A nanobody against peptidase inhibitor I78

The surface this nanobody covers on peptidase inhibitor I78, from Sphingomonas, consists mainly of a helix face, a short loop and the edge of a strand. Along the helix, small and hydrophobic residues lie between an acidic side chain and a basic one. Every structure and binding outcome here comes from computation, and none from experiment.

Target sequence, possibly one domain of the protein: MRSPFALALLALSACTAVPAESVERSGGECRSEGLGRYVGQAGTEANGAAILRDSGAKTLRWIAQGSVVTMEFSSERVNVKLDAQNRIEAVTCG

Starting nanobody: QVQLVETGGGLVQAGGSLRLSCAASGNGFRFNLMGWYRQAPGKQRELVAAILSSGTAEYADSVQGRFTISRDNAKNAVYLQMNSLTPEDTAVYFCNAIASSIYYPNEYTQYWGQGTQVTVSS

Predicted starting complex, target first:
């Protein structure tokens, strides 16, 4: 995955550990492999879309700094936590 | 609720062209990303092309230079012009969208169409 939606890739890409794996499942179970590469990047629509696609999840939830979200776990959701500068602080499944 | 409907698939000879269309239905949604994936028999589904609402597009290496993605934001439609087709392009092509409701803008959801068959004969 080499695009801005997953720049670099990947194409043959390789994912990483990883070789050459592209996002293959749609609307399914979230996988956290490789999502750490988004930490420190801006919380943009483009990055959110790329994270959702790369995770394989059905939904993405943005979590603004200081906001309170429900504690329930969802195996089909990726959570993107933002810092005070709207940069991605963490990307986790659940 | 969003629904995606693909049209334009069919049978074409190698070297030919085909244009796929996908219209998204659903009021009150923002379509952050639209695109196309494909899946050939026995293979994993792979990205073909994607386009942001800004018009910025990305392509798989295997289709670069032959396929062109475009979108009409007013109609929430995405198009794939496929030129110089080869038998290796034979697959079911799926429309894909990542969208958020105006009521829940902090949640993106991924949507898929039912797929349209493209068959390229030699």
């Amino acid at each position: 995955m080499r695009s801005p939606f997953a720049l670099a890739l990947l194409a043959l890409s390789a994912c990483t550990a990883v070789p050459a794996e592209s996002v293959e499942r749609s609307g399914g179970e979230c996988r956290s492999e490789g999502l750490g590469r988004y930490v420190g990047q801006a919380g943009t629509e483009a990055n959110g879309a790329a994270i959702l696609r790369d995770s394989g999840a059905k939904t993405l939830r943005w979590i603004a700094q200081g906001s309170v979200v429900t504690m329930e776990f969802s195996s089909e959701r990726v959570n993107v936590k933002l810092d005070a500068q709207n940069r991605i602080e963490a990307v986790t499944c659940g | 609720q969003v629904q995606l409907v693909e049209t334009g698939g069919g049978l074409v000879q190698a070297g030919g062209s085909l244009r796929l269309s996908c219209a998204a239905s659903g009021n009150g949604f923002r379509f952050n990303l639209m695109g196309w994936y494909r899946q050939a028999p026995g293979k994993q589904r792979e990205l073909v092309a994607a386009i942001l609402s800004s018009g910025t597009a990305e392509y798989a290496d295997s289709v670069q230079g032959r396929f062109t993605i475009s979108r009409d934001n007013a109609k929430n439609a995405v198009y794939l012009q496929m030129n110089s087709l080869t038998p290796e392009d034979t697959a079911v092509y799926f429309c894909n969208a990542i969208a958020s409701s105006i009521y829940y803008p902090n949640e993106y959801t991924q949507y898929w169409g039912q797929g349209t068959q493209v068959t390229v004969s030699s």

Residues are numbered sequentially along each chain, not by an antibody scheme. The nanobody's binding loops are CDR1, CDR2 and CDR3. Each trial alters the best design so far and is compared with it, and substitutions are carried forward only where stated.

Trial 1. In CDR3, Ile98 rests on the target's Ala49 and Leu52. Tyr108, in the same loop, lies against the target's Glu45, Gly48, Leu60 and Trp62, with a backbone hydrogen bond to Leu60. Would Ile98Val/Tyr108Phe disrupt binding? Result: Yes, predicted binding is severely disrupted. Val98 loses Ala49, and Phe108 keeps only Trp62 and the backbone bond. The nanobody shifts, and its Arg30 loses a salt bridge to Glu45. Trimming both side chains probably leaves the helix poorly covered.

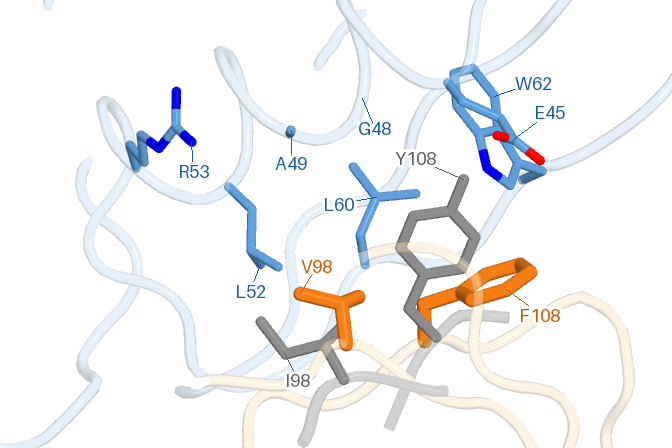
Ile98Val/Tyr108Phe near target Ala49, Leu52 and Trp62, with old side chains gray, new ones orange and target residues blue. In every panel, a dashed line is a polar contact in that particular model; some don't hold up in repeat predictions, and the text doesn't count them.

Trial 2. Asn32, in CDR1, hydrogen bonds to the target's Glu45. How would Asn32Asp change engagement with the target? Result: It greatly weakens predicted engagement. Asp32 still touches Glu45, but the bond is gone and the nanobody moves. Aspartate has nearly the shape of asparagine, so the likely cause is swapping a hydrogen bond donor for a repelling negative charge.

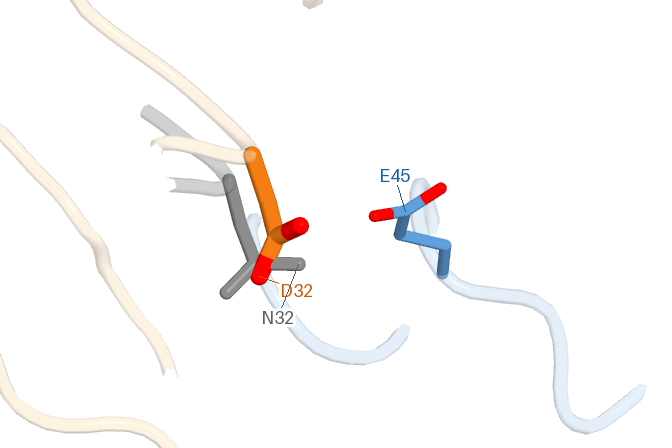
Asn32Asp beside target Glu45.

Trial 3. While the nanobody's Ile98 touches target Ala49 and Leu52, its Thr109, also in CDR3, sits on target Thr59. After Ile98Met/Thr109Tyr, does it bind more or less avidly? Result: Far less avidly, the prediction suggests. No reliable binding arrangement emerges, so there are no new contacts to read. Both substitutions replace a compact, branched side chain with a longer one, and either might fit badly.

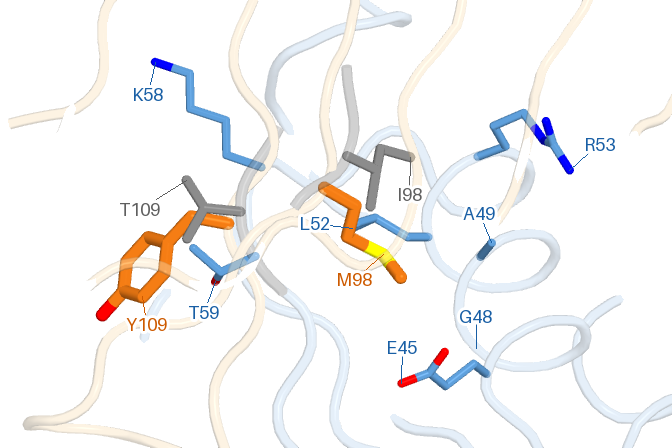
Ile98Met/Thr109Tyr with target Ala49, Leu52 and Thr59.

Trial 4. The nanobody's Ile98 meets the target helix, and its Tyr108 spans helix and strand. Would the Ile98Phe/Tyr108Gln variant outcompete the best design so far? Result: No, it is predicted to lose by a wide margin. Phe98 still reaches target Ala49 and Leu52, but Gln108 retains only the backbone bond to Leu60. The nanobody repositions, and its Arg30 and Asn32 both release Glu45. Losing the ring at 108 is a plausible cause, though Phe98 may contribute.

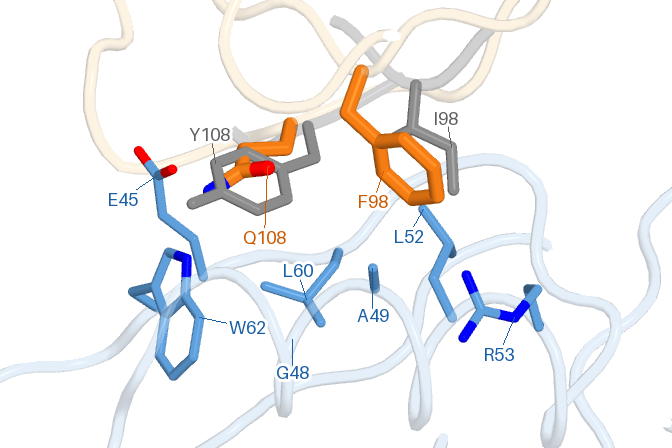
Ile98Phe/Tyr108Gln among target Gly48, Ala49, Leu52, Leu60 and Trp62.

Trial 5. Arg30, in CDR1, forms a salt bridge with target Glu45. In CDR3, Asn106 bonds backbone to backbone with target Trp62, near the nanobody's Tyr108. Would one anticipate a drop in predicted binding from Arg30Asn/Asn106Arg/Tyr108His? Result: Yes, weaker binding is predicted. Asn30 has no lasting contact, Arg106 preserves the backbone bond, and His108 packs only against Trp62. The shifted nanobody gains a salt bridge from its Glu107 to target Arg77, apparently too little to offset several lost helix contacts.

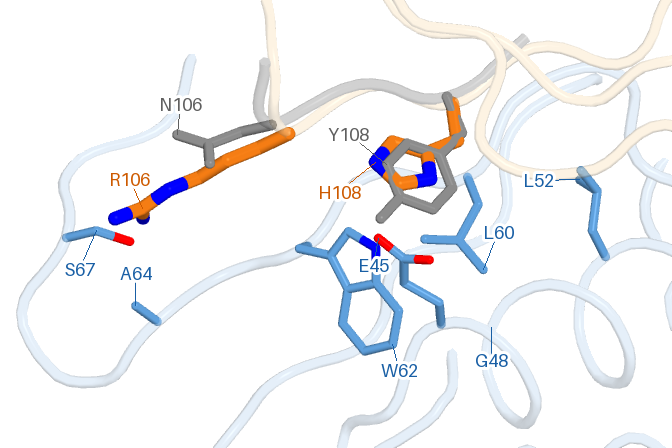
Asn106Arg and Tyr108His near target Glu45, Leu60 and Trp62.

Trial 6. Glu58, in CDR2, has no steady partner on the target, whereas the nanobody's Thr109 touches target Thr59. Is Glu58Met/Thr109Ser likely to strengthen binding? Result: No, it is predicted to weaken it sharply. The complex cannot be modelled with confidence. Serine lacks threonine's methyl group and suits a strand less well, but no contacts are available to show which substitution matters.

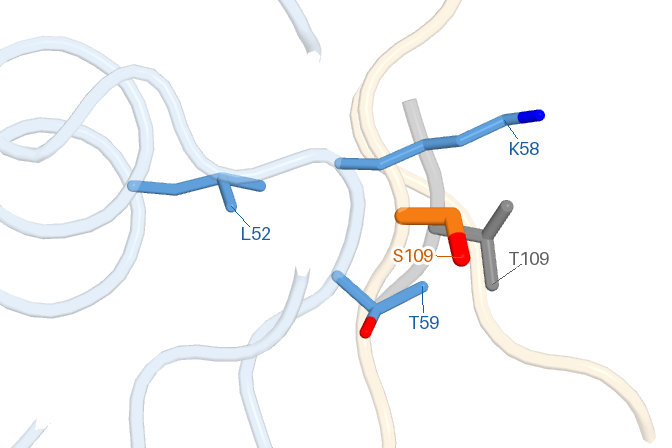
Thr109Ser with target Leu52, Lys58 and Thr59.

Trial 7. Leu33, in CDR1, leans on the target's Ala49 and Arg53. Would Leu33Ile disrupt binding? Result: Yes, modelled binding is weaker. Ile33 keeps Ala49 but trades Arg53 for Glu45, and the nanobody's Leu52, Tyr108 and Gln110 each lose a helix contact. Isoleucine is similarly hydrophobic but branches closer to the backbone, which probably pushes the nanobody into a poorer fit.

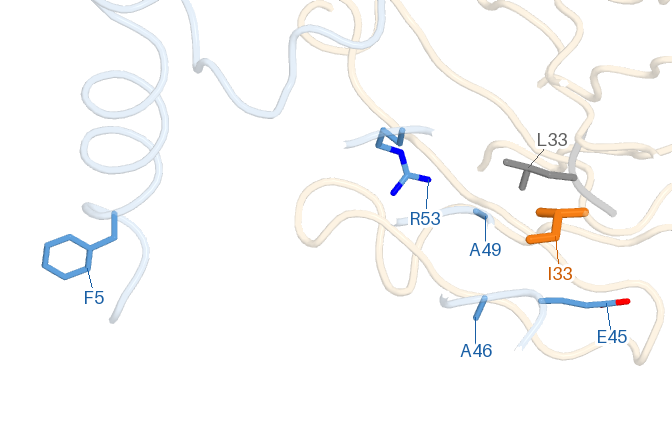
Leu33Ile beside target Glu45, Ala49 and Arg53.

Trial 8. The nanobody's Ala57, in CDR2, makes no regular target contact, and its Asn106 holds target Trp62 through the backbone. How would Ala57Pro/Asn106Phe change engagement? Result: It strengthens predicted engagement, and both substitutions are kept. Pro57 stays clear of the target and Phe106 retains the backbone bond, so the contacts offer no evident explanation. Proline may stiffen the nanobody, or phenylalanine may offer Trp62 a hydrophobic neighbour, as later models of this design suggest.

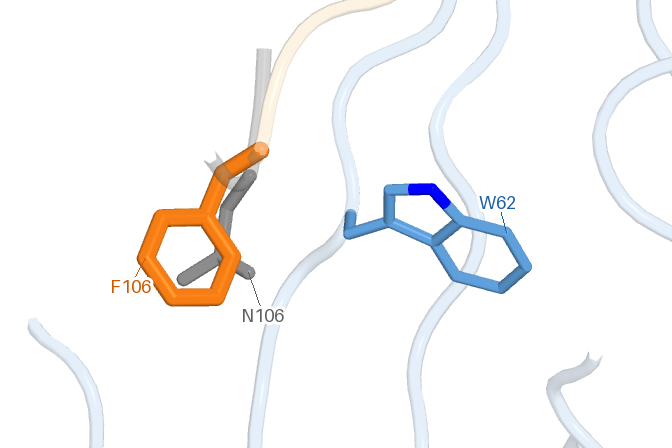
Asn106Phe next to target Trp62.

Trial 9. The nanobody's Tyr108 now covers target Gly48, Leu60 and Trp62. After Tyr108Trp, does it bind more or less avidly? Result: More avidly, by prediction, and Trp108 is carried forward. It packs against Glu45, Gly48 and Trp62, and holds Leu60 only by the backbone bond. In CDR2, Leu52 and the backbone of Ser53 also reach Glu45. Glycine has no side chain, so Gly48 leaves a flat space that the broader ring probably fills better.

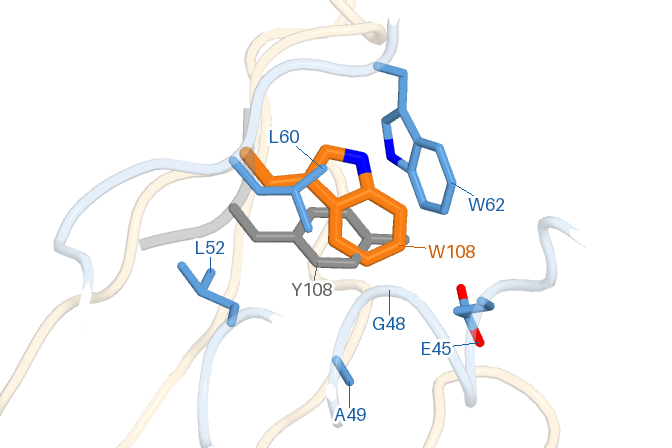
Tyr108Trp among target Glu45, Gly48, Leu60 and Trp62.

Trial 10. In this design the nanobody's Leu33 rests on target Ala49. Would the Leu33Asp variant outcompete the best design so far? Result: No, it is expected to lose heavily. Asp33 gives up Ala49 and lies close to the negative charge of target Glu45. The nanobody shifts, and its Arg30, Asn32 and Ser53 each lose a contact with that glutamate. Repulsion and lost hydrophobic packing probably act together.

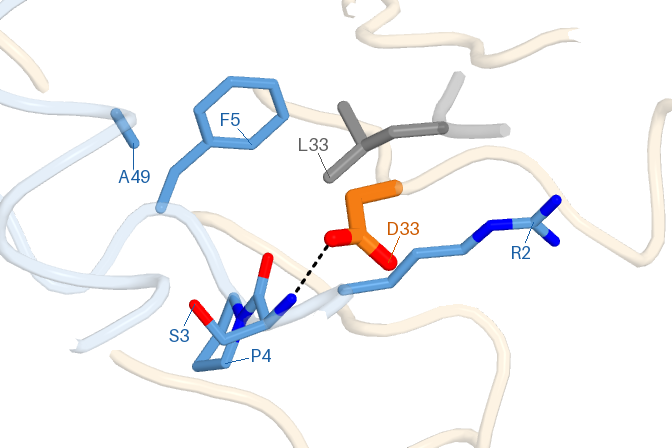
Leu33Asp with target Ala49 and residues Arg2 to Phe5.

Trial 11. The nanobody's Asn32 now lies against target Glu45, beside its Leu33 on target Ala49. Is the Asn32His/Leu33Asp variant predicted to bind less well? Result: Yes, much weaker binding is predicted. His32 finds no steady partner, Asp33 presses against the like-charged Glu45, and the nanobody's Arg30 and Glu58 lose salt bridges. Since Leu33Asp alone gives a large predicted loss, this says little about histidine.

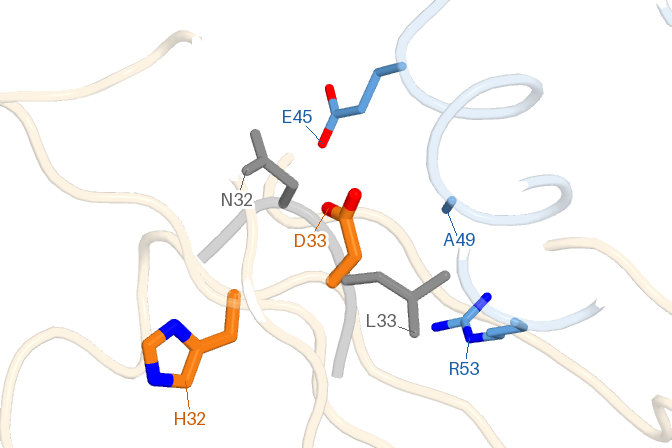
Asn32His/Leu33Asp near target Glu45, Ala49 and Arg53.

Trial 12. The nanobody's Phe106 and Trp108 both touch target Trp62, and Trp108 also covers Glu45 and Gly48. Is Phe106Leu/Trp108Asn likely to strengthen binding? Result: No, predicted binding falls steeply, and no trustworthy complex is found. Asparagine is small and polar, so it probably cannot replace tryptophan's broad surface, although this trial alone cannot separate the two substitutions.

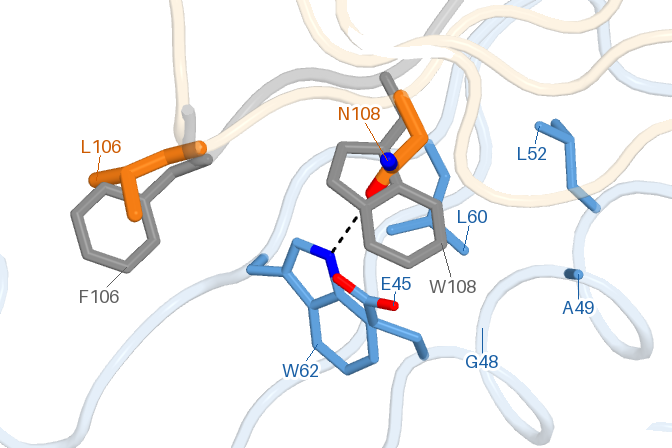
Phe106Leu/Trp108Asn with target Glu45, Gly48 and Trp62.

Trial 13. The nanobody's Asn32 touches target Glu45, its Leu52 touches Glu45 and Ala46, and its Glu107, in CDR3, grazes Leu60 and Arg77. Would Asn32Asp/Leu52Phe/Glu107Asp disrupt binding? Result: Yes, computed binding is badly disrupted. Phe52 extends to target Ala49 and Asp107 remains peripheral, while Asp32 again brings negative charge to Glu45. The nanobody's Ser53 loses both its bonds to Glu45, and its Leu33 leaves Ala49. Repulsion could suffice, as in trial 2, though crowding by Phe52 may add to it.

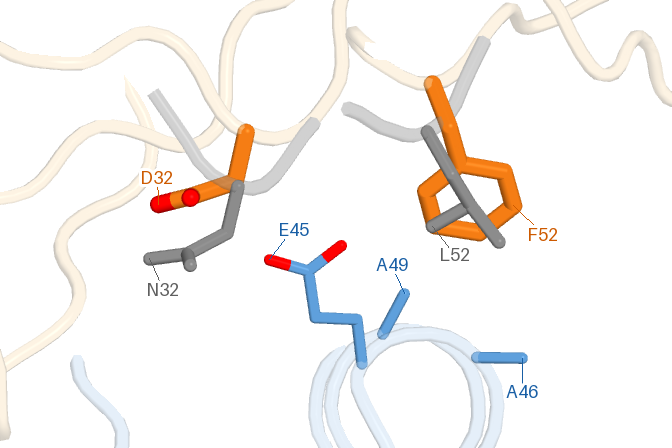
Asn32Asp and Leu52Phe beside target Glu45, Ala46 and Ala49.

Trial 14. The nanobody's Ile98 still sits on target Ala49 and Leu52. How would Ile98Trp change engagement? Result: It weakens modelled engagement. Trp98 keeps Leu52 and bonds to the backbone of target Lys58, but leaves Ala49. Nearby, the nanobody's Thr109 loses target Thr59, and its Gln110 loses a bond to target Ala57. The large ring seems to gain its hydrogen bond at its neighbours' expense.

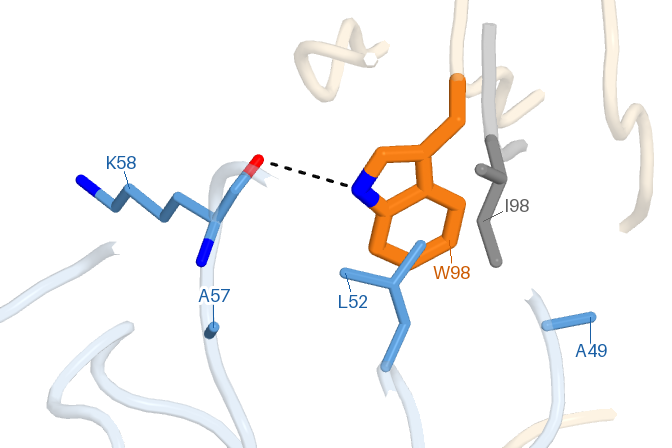
Ile98Trp with target Ala49, Leu52, Ala57 and Lys58.

Trial 15. The nanobody's Phe106 both packs against target Trp62 and bonds to its backbone. After Phe106Leu, does it bind more or less avidly? Result: Apparently neither; predicted binding is about the same, and Phe106 stays. Leu106 preserves both interactions despite a shift in the nanobody, so an aromatic ring seems unnecessary here. That points to Trp108Asn as the main problem in trial 12.

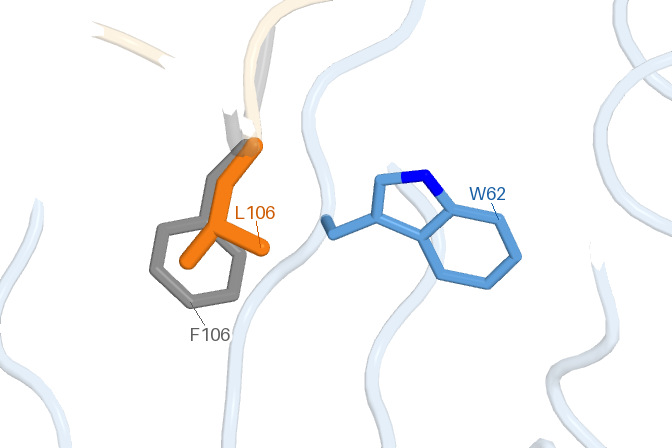
Phe106Leu next to target Trp62.

Trial 16. In CDR1, Phe29 has no steady target contact and Asn32 touches target Glu45. In CDR3, Gln110 rests on target Leu52 and bonds to the backbones of target Ala57 and Lys58. Would Phe29Tyr/Asn32His/Gln110Leu outcompete the best design so far? Result: Yes, it is predicted to, and all three are kept. The nanobody shifts, Tyr29 remains off the target, and Leu110 retains only the backbone bond to Lys58. His32 both packs against Glu45 and hydrogen bonds to it. That bond, absent beside Asp33 in trial 11, may explain the gain, but no substitution is isolated.

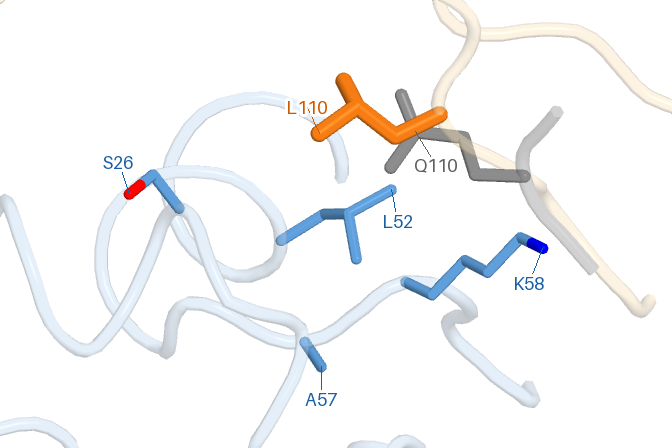
Gln110Leu with target Leu52, Ala57 and Lys58.

Trial 17. Ser53, in CDR2, hydrogen bonds to target Glu45 through both backbone and side chain. Is the Ser53Thr variant predicted to bind less well? Result: No, comparable binding is predicted, and Ser53 stays. Thr53 keeps both bonds and adds packing against Glu45 as the nanobody shifts. The hydroxyl the two residues share probably matters more than the extra methyl group.

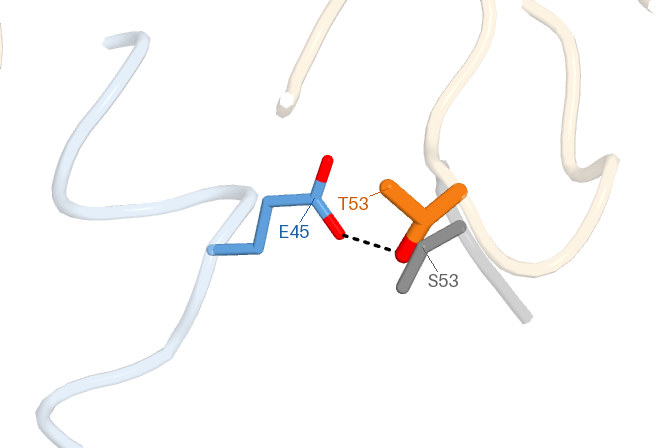
Ser53Thr beside target Glu45.

The best design overall comes from trial 16 and carries Phe29Tyr/Asn32His/Ala57Pro/Asn106Phe/Tyr108Trp/Gln110Leu. Its interface is modelled with confidence, and its predicted binding is far better than that of the starting nanobody.

Final nanobody: QVQLVETGGGLVQAGGSLRLSCAASGNGYRFHLMGWYRQAPGKQRELVAAILSSGTPEYADSVQGRFTISRDNAKNAVYLQMNSLTPEDTAVYFCNAIASSIYYPFEWTLYWGQGTQVTVSS

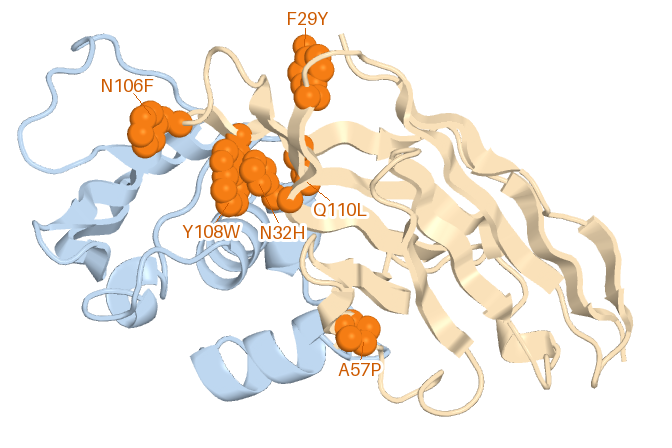
The whole final complex, with the target pale blue, the nanobody pale orange and side chains that differ from the start as orange spheres.

What, then, does this target want? Around its Glu45, the predictions favor hydrogen bond donors: histidine at nanobody position 32, and serine or threonine at 53. Over its Ala46, Ala49 and Leu52, they favor medium-sized hydrophobic side chains, namely the nanobody's Leu52, Leu33 and Ile98. The target's Arg53 is met by a salt bridge from the nanobody's Glu58.

Along the target's edge, nanobody positions 106, 108 and 110 make backbone bonds to Trp62, Leu60 and Lys58, while the nanobody's Thr109 rests on Thr59. The predictions favor tryptophan at 108, spanning target Gly48 and Trp62, and accept either phenylalanine or leucine at 106.

Above all, they favor keeping negative charge out of nanobody positions 32 and 33. Isoleucine at 33 and tryptophan at 98 are also best avoided. Smaller side chains at 108 and replacements for Thr109 look risky, though these appear only alongside other substitutions.